Student: The target is a glutaredoxin family protein from an Actinomycetes bacterium.

Target sequence: MRAVNDLPASRVQLIGKPECHLCDEAREVVQMVCDEMNVAFLERSILDDPDLYDEYWERIPVVLVDERVLEFWRINPERLRGALS

Starting minibinder: QHHLLSPAERARRHAETIRFLARRKREDPKDAADIFRNIVDTAPDKEEPINKRFFERLERIILAQ

Modelled complex:
Amino acid sequence: MRAVNDLPASRVQLIGKPECHLCDEAREVVQMVCDEMNVAFLERSILDDPDLYDEYWERIPVVLVDERVLEFWRINPERLRGALS
Amino acid sequence: QHHLLSPAERARRHAETIRFLARRKREDPKDAADIFRNIVDTAPDKEEPINKRFFERLERIILAQ
């Protein structure tokens, strides 16, 4: 029996930060593909988590699918579509 | 404590990032320069020697022909 509060995890994560032009452009791509595929995504900021900052600062924006890095810096919509198919 | 990667692990990550940027530079030099600026703008502790060496190596990629 599943607990009432158990929600499905988002398959797609976008890791970035505020005031990040590349992150804004990546978000546009991620939003478009996720809407198209009817998949949710979770956005996280490296400013909110020191471990996340330490791991990803040279790579943001980073897109994870199913907890694995798909791409960073620039996001290819075809690759994201393929990972979600 | 916000330094979770060891110096050796950090160096490996820097070397990998340098390789990725070099590939991007060959494909689209203007985009690679944009990415370089983003890395420098985002970096913590910009005056740390390991980070300064990293930026120098990235910059050489951007400036190479």

Every structure and outcome here is a computed prediction, not a laboratory measurement.

Is the binder mutation L5D a predicted gain, loss or neutral change for binding?

Tutor: A large predicted loss. The backbone of loop residue L5 hydrogen-bonds to target D54, whereas D5 makes no lasting contact. Binder R10 also loses its salt bridges to target D54 and E58. This acidic patch may repel the added negative charge.

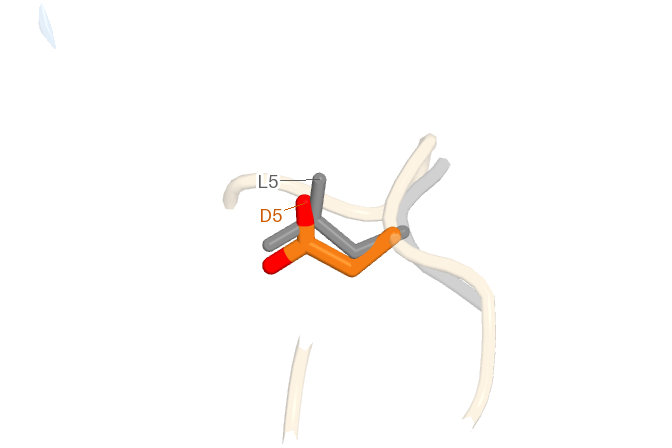
L5D with the old binder overlaid on the new pose, in the close-up colours of gray for the old side chain, orange for the new and blue for target residues, though none is near enough here. In every panel, a dashed line is a polar contact in that particular model; the discussion ignores those that don't recur across predictions.

Student: Does L21A strengthen the binder's hold?

Tutor: No, predicted binding stays roughly level. L21, in helix 1, rests against target W73, which alanine hardly reaches. Binder R10 and R13 also lose salt bridges to target E58, so these contacts seem individually dispensable.

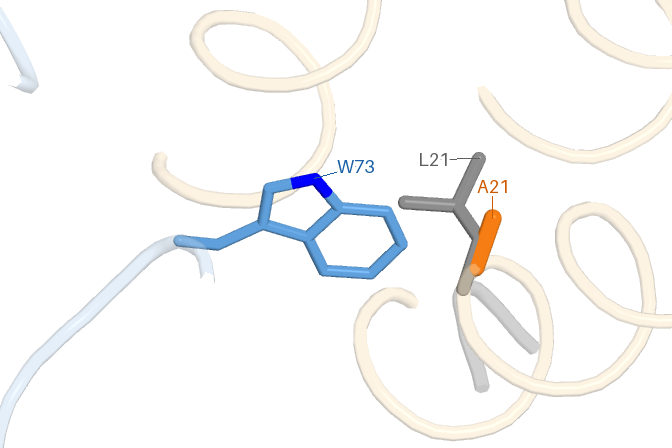
L21A beside target W73.

Student: Should I expect R13S to boost binding?

Tutor: No, expect a steep decline. From helix 1, R13 hydrogen-bonds to the backbone of target E55 and pairs with E58, despite the nearby positive R59. Serine contacts only E58, and the binder sits differently. Arginine's reach and charge may help set the pose.

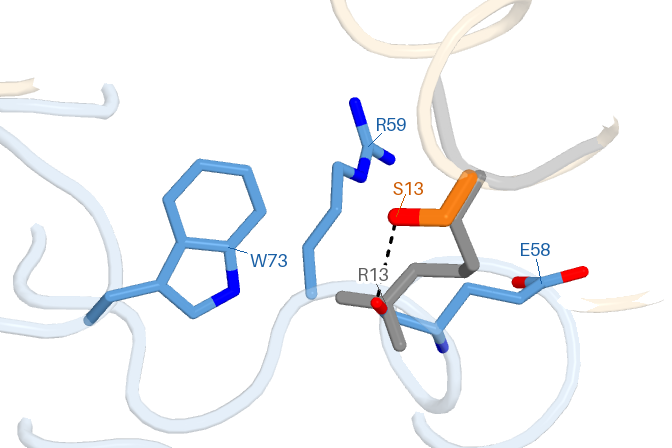
R13S near target E58, R59 and W73, with the old binder overlaid on the new pose.

Student: Does F20E weaken or strengthen the grip?

Tutor: It strengthens the predicted grip, so this mutant becomes the baseline. F20, in helix 1, lies against target R59, F72 and W73, and glutamate keeps both aromatic contacts. Binder H14 also gains contact with target E58, while binder I39 loses it. A negative charge may suit the nearby target arginines, though no new salt bridge appears.

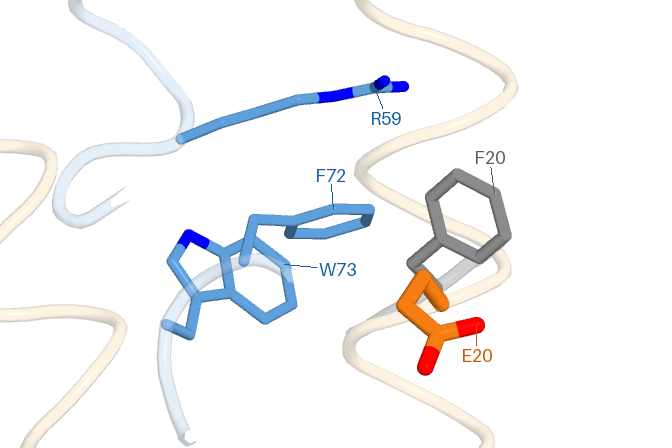
F20E with target R59, F72 and W73.

Student: On that baseline, is I39W a gain, a loss or neutral?

Tutor: A large predicted loss. I39, in helix 2, sits against target W73. Tryptophan instead meets target E58 and hydrogen-bonds to its backbone, while binder I35 picks up target L22. The bulky ring probably disrupts the fit around W73.

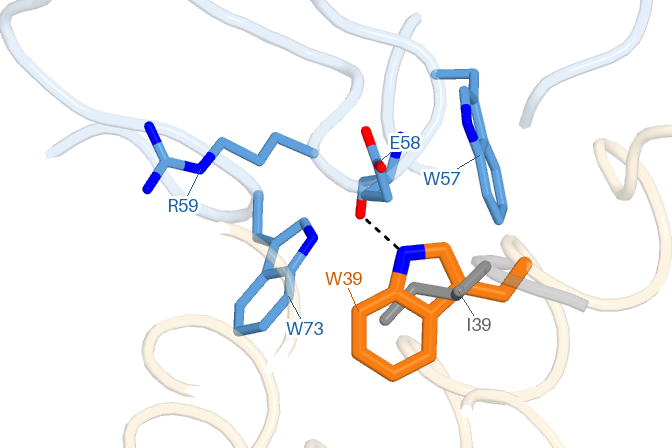
I39W among target W57, E58, R59 and W73.

Student: Does E20K tighten the hold?

Tutor: No, predicted binding gets weaker. Lysine still touches target F72 and W73, but binder R24 loses its contacts with both, and H14 leaves target E58 as I39 returns to it. A positive charge may sit poorly among R24 and the target's arginines, consistent with glutamate outperforming phenylalanine.

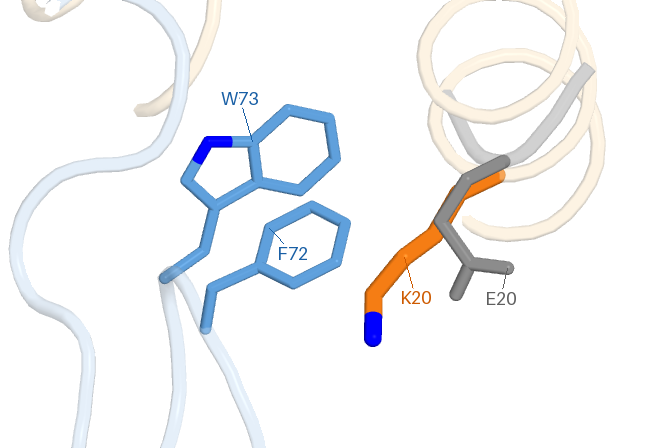
E20K against target F72 and W73.

Student: Is a boost likely from N38W?

Tutor: No, expect a sharp decline. N38, in helix 2, touches target L22 and hydrogen-bonds to the I60 backbone. Tryptophan keeps both interactions and adds packing against target K17, C20 and I60. The contacts don't explain the drop, though crowding is plausible.

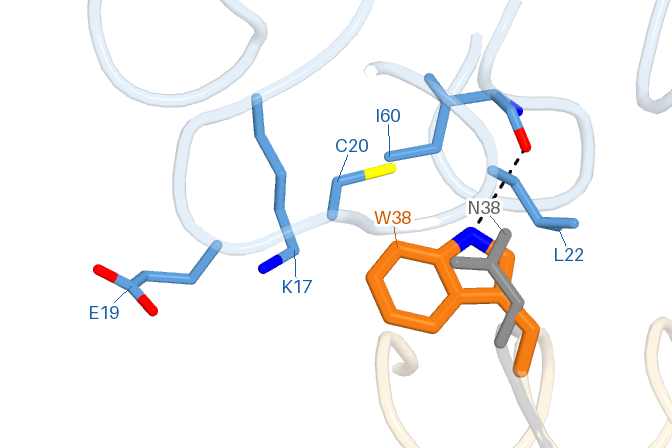
N38W near target K17, E19, C20, L22 and I60.

Student: Which way does L4A move the grip?

Tutor: The predicted grip is essentially unchanged. Loop residue L4 leans on target D54, and alanine only grazes it. A greasy side chain probably gains little against a charged one.

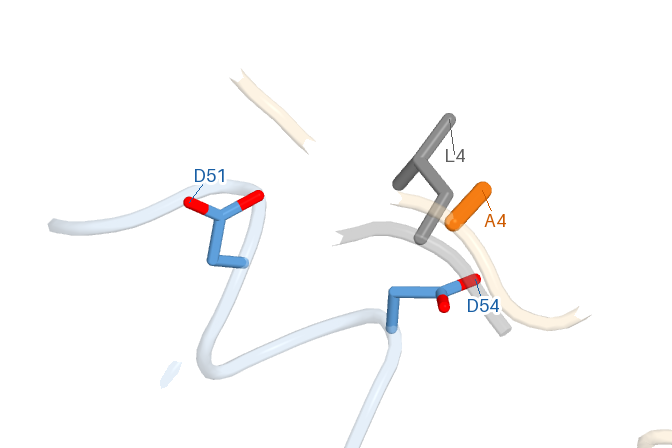
L4A near target D51 and D54.

Student: How would you label R24Y?

Tutor: Neutral, as predicted. R24, in helix 1, hydrogen-bonds to the backbone of target F72 and lies against W73. Tyrosine gives up that bond but contacts target W73 and R74, so its ring may compensate.

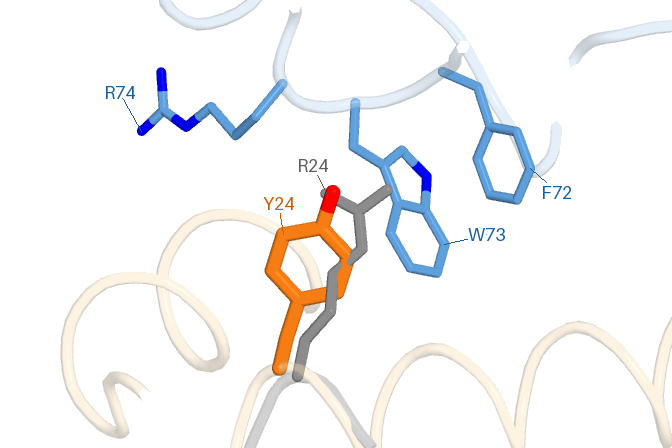
R24Y beside target F72, W73 and R74.

Student: Does R24N strengthen binding?

Tutor: No, the prediction is weaker binding. Asparagine keeps neither of arginine's contacts, and binder H14 comes off target E58. Since tyrosine is tolerated, reaching W73 seems to matter more than charge.

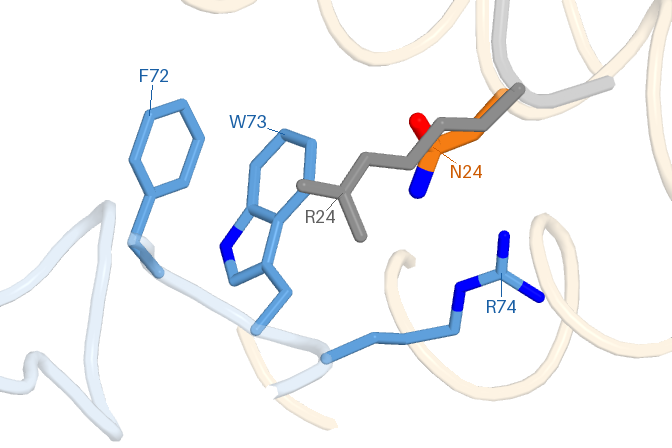
R24N with target F72, W73 and R74.

Student: Should I expect a boost from R10Y?

Tutor: No, expect a decline. R10, in helix 1, forms salt bridges with target D54 and E58 and hydrogen-bonds to the D54 backbone. Tyrosine merely brushes target D54 and W57. Binder L4 and L5 also lose D54, although binder T17 gains a hydrogen bond to E58. The acidic patch appears to prefer a positive partner here.

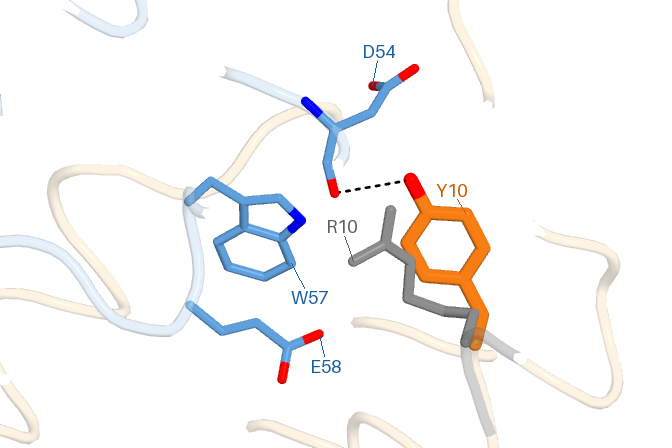
R10Y near target D54, W57 and E58.

Student: Does L4K loosen or tighten the grip?

Tutor: Neither, in the prediction. Lysine rests on target D54 as leucine does, without forming a salt bridge. With alanine also tolerated, this loop position looks permissive.

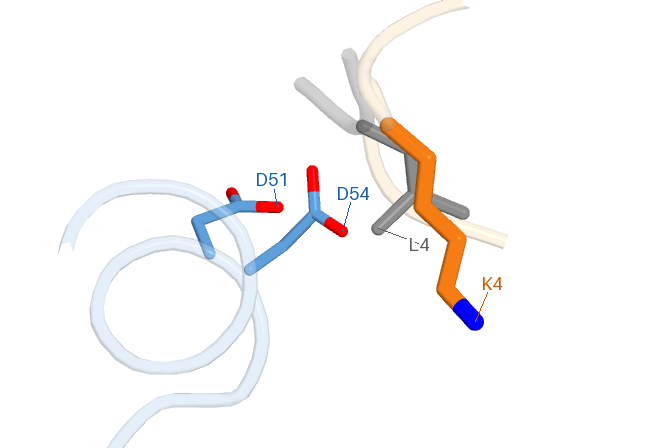
L4K beside target D51 and D54.

Student: Is E16N a gain, a loss or neutral?

Tutor: It is predicted to be neutral. E16, in helix 1, forms a salt bridge with target R59, which asparagine scarcely touches. Binder L5 and R10 lose bonds to target D54, while binder R13 gains contacts with D54 and E55, perhaps compensating.

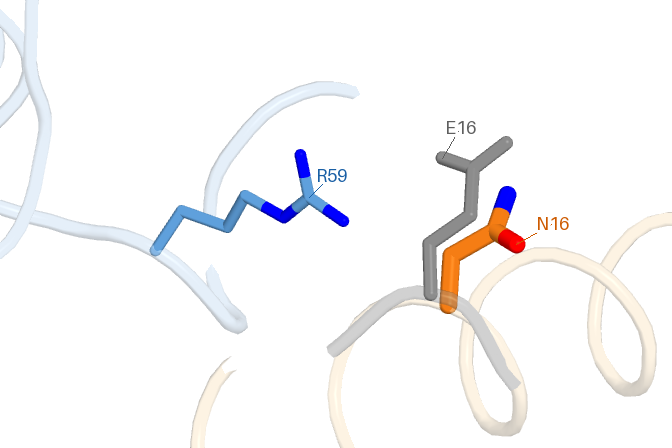
E16N near target R59.

Student: Does I35V improve the hold?

Tutor: No, predicted binding stays about where it is. At this helix 2 position both residues lie against target W73, so the shorter branched side chain apparently suffices.

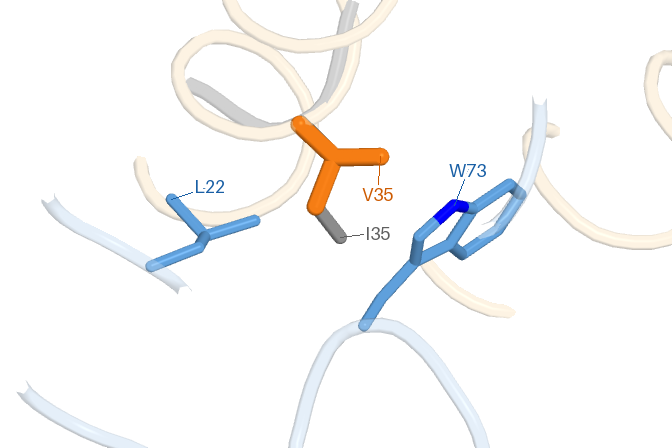
I35V with target L22 and W73.

Student: Would you expect A43L to boost binding?

Tutor: No, expect a decline. Both residues contact target W57 from the loop after helix 2, and binder T42 even gains a hydrogen bond to the W57 backbone. No lost contact accounts for this, but leucine may be too bulky.

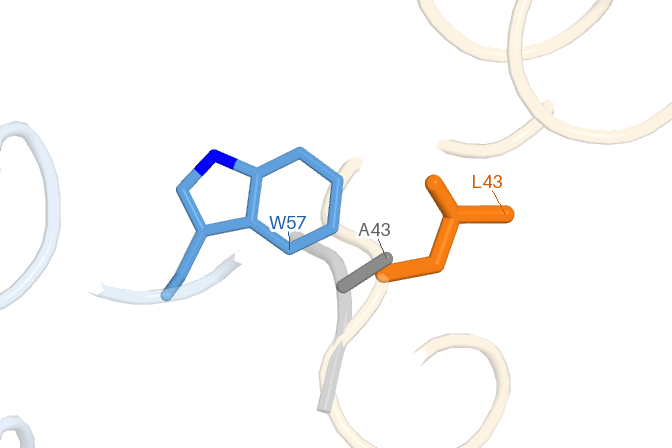
A43L against target W57.

Student: Does T17V weaken or strengthen the grip?

Tutor: It strengthens the predicted grip, and the mutation is kept. Both residues touch target W73 from helix 1. Valine replaces threonine's hydroxyl with a methyl, which probably suits the aromatic ring better. The gain comes even though binder E16 loses its salt bridge to target R59.

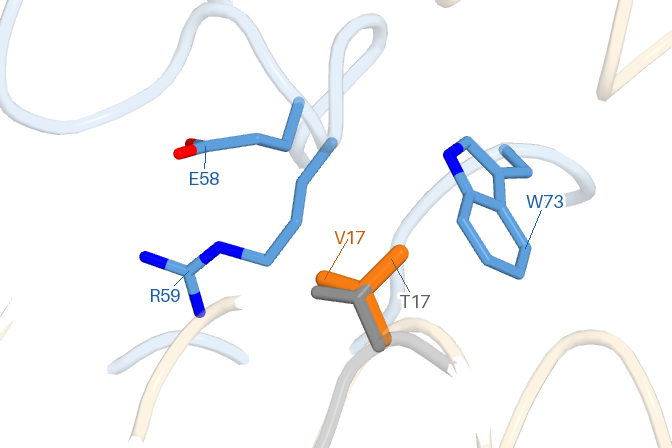
T17V among target E58, R59 and W73.

Student: Which design is best overall?

Tutor: The one carrying F20E and T17V, which is predicted to bind far better than the starting design.

Final sequence: QHHLLSPAERARRHAEVIRELARRKREDPKDAADIFRNIVDTAPDKEEPINKRFFERLERIILAQ

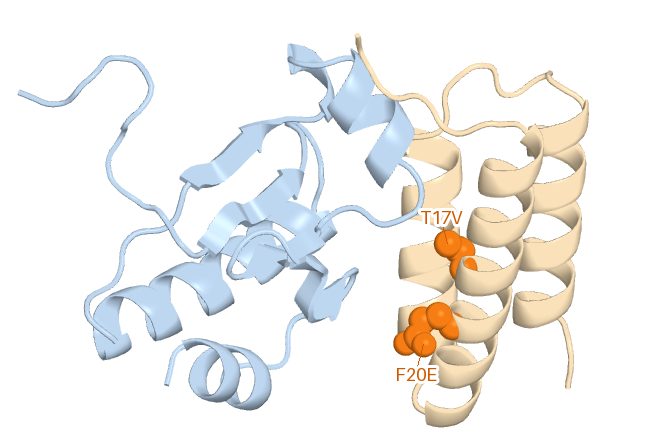
The final complex, with the target pale blue, the binder pale orange and the F20E and T17V side chains as orange spheres.

Student: What does this target want from a binder?

Tutor: The predictions favor compact nonpolar side chains around target W73: valine at binder position 17, isoleucine at 39, and either at 35. Position 24 seems to need enough reach to touch that ring, as arginine and tyrosine have. At 20, glutamate does better than phenylalanine or lysine.

They also favor binder arginines at 10 and 13, facing the target's acidic D54, E55 and E58, with leucine rather than aspartate at 5. Asparagine at 38, by the target's I60 backbone, and alanine at 43, on target W57, are worth keeping. Binder positions 4, 16 and 21 tolerate the changes tried.

Avoid tryptophan at 38 or 39 and leucine at 43, where added bulk lowers predicted binding even as new contacts form.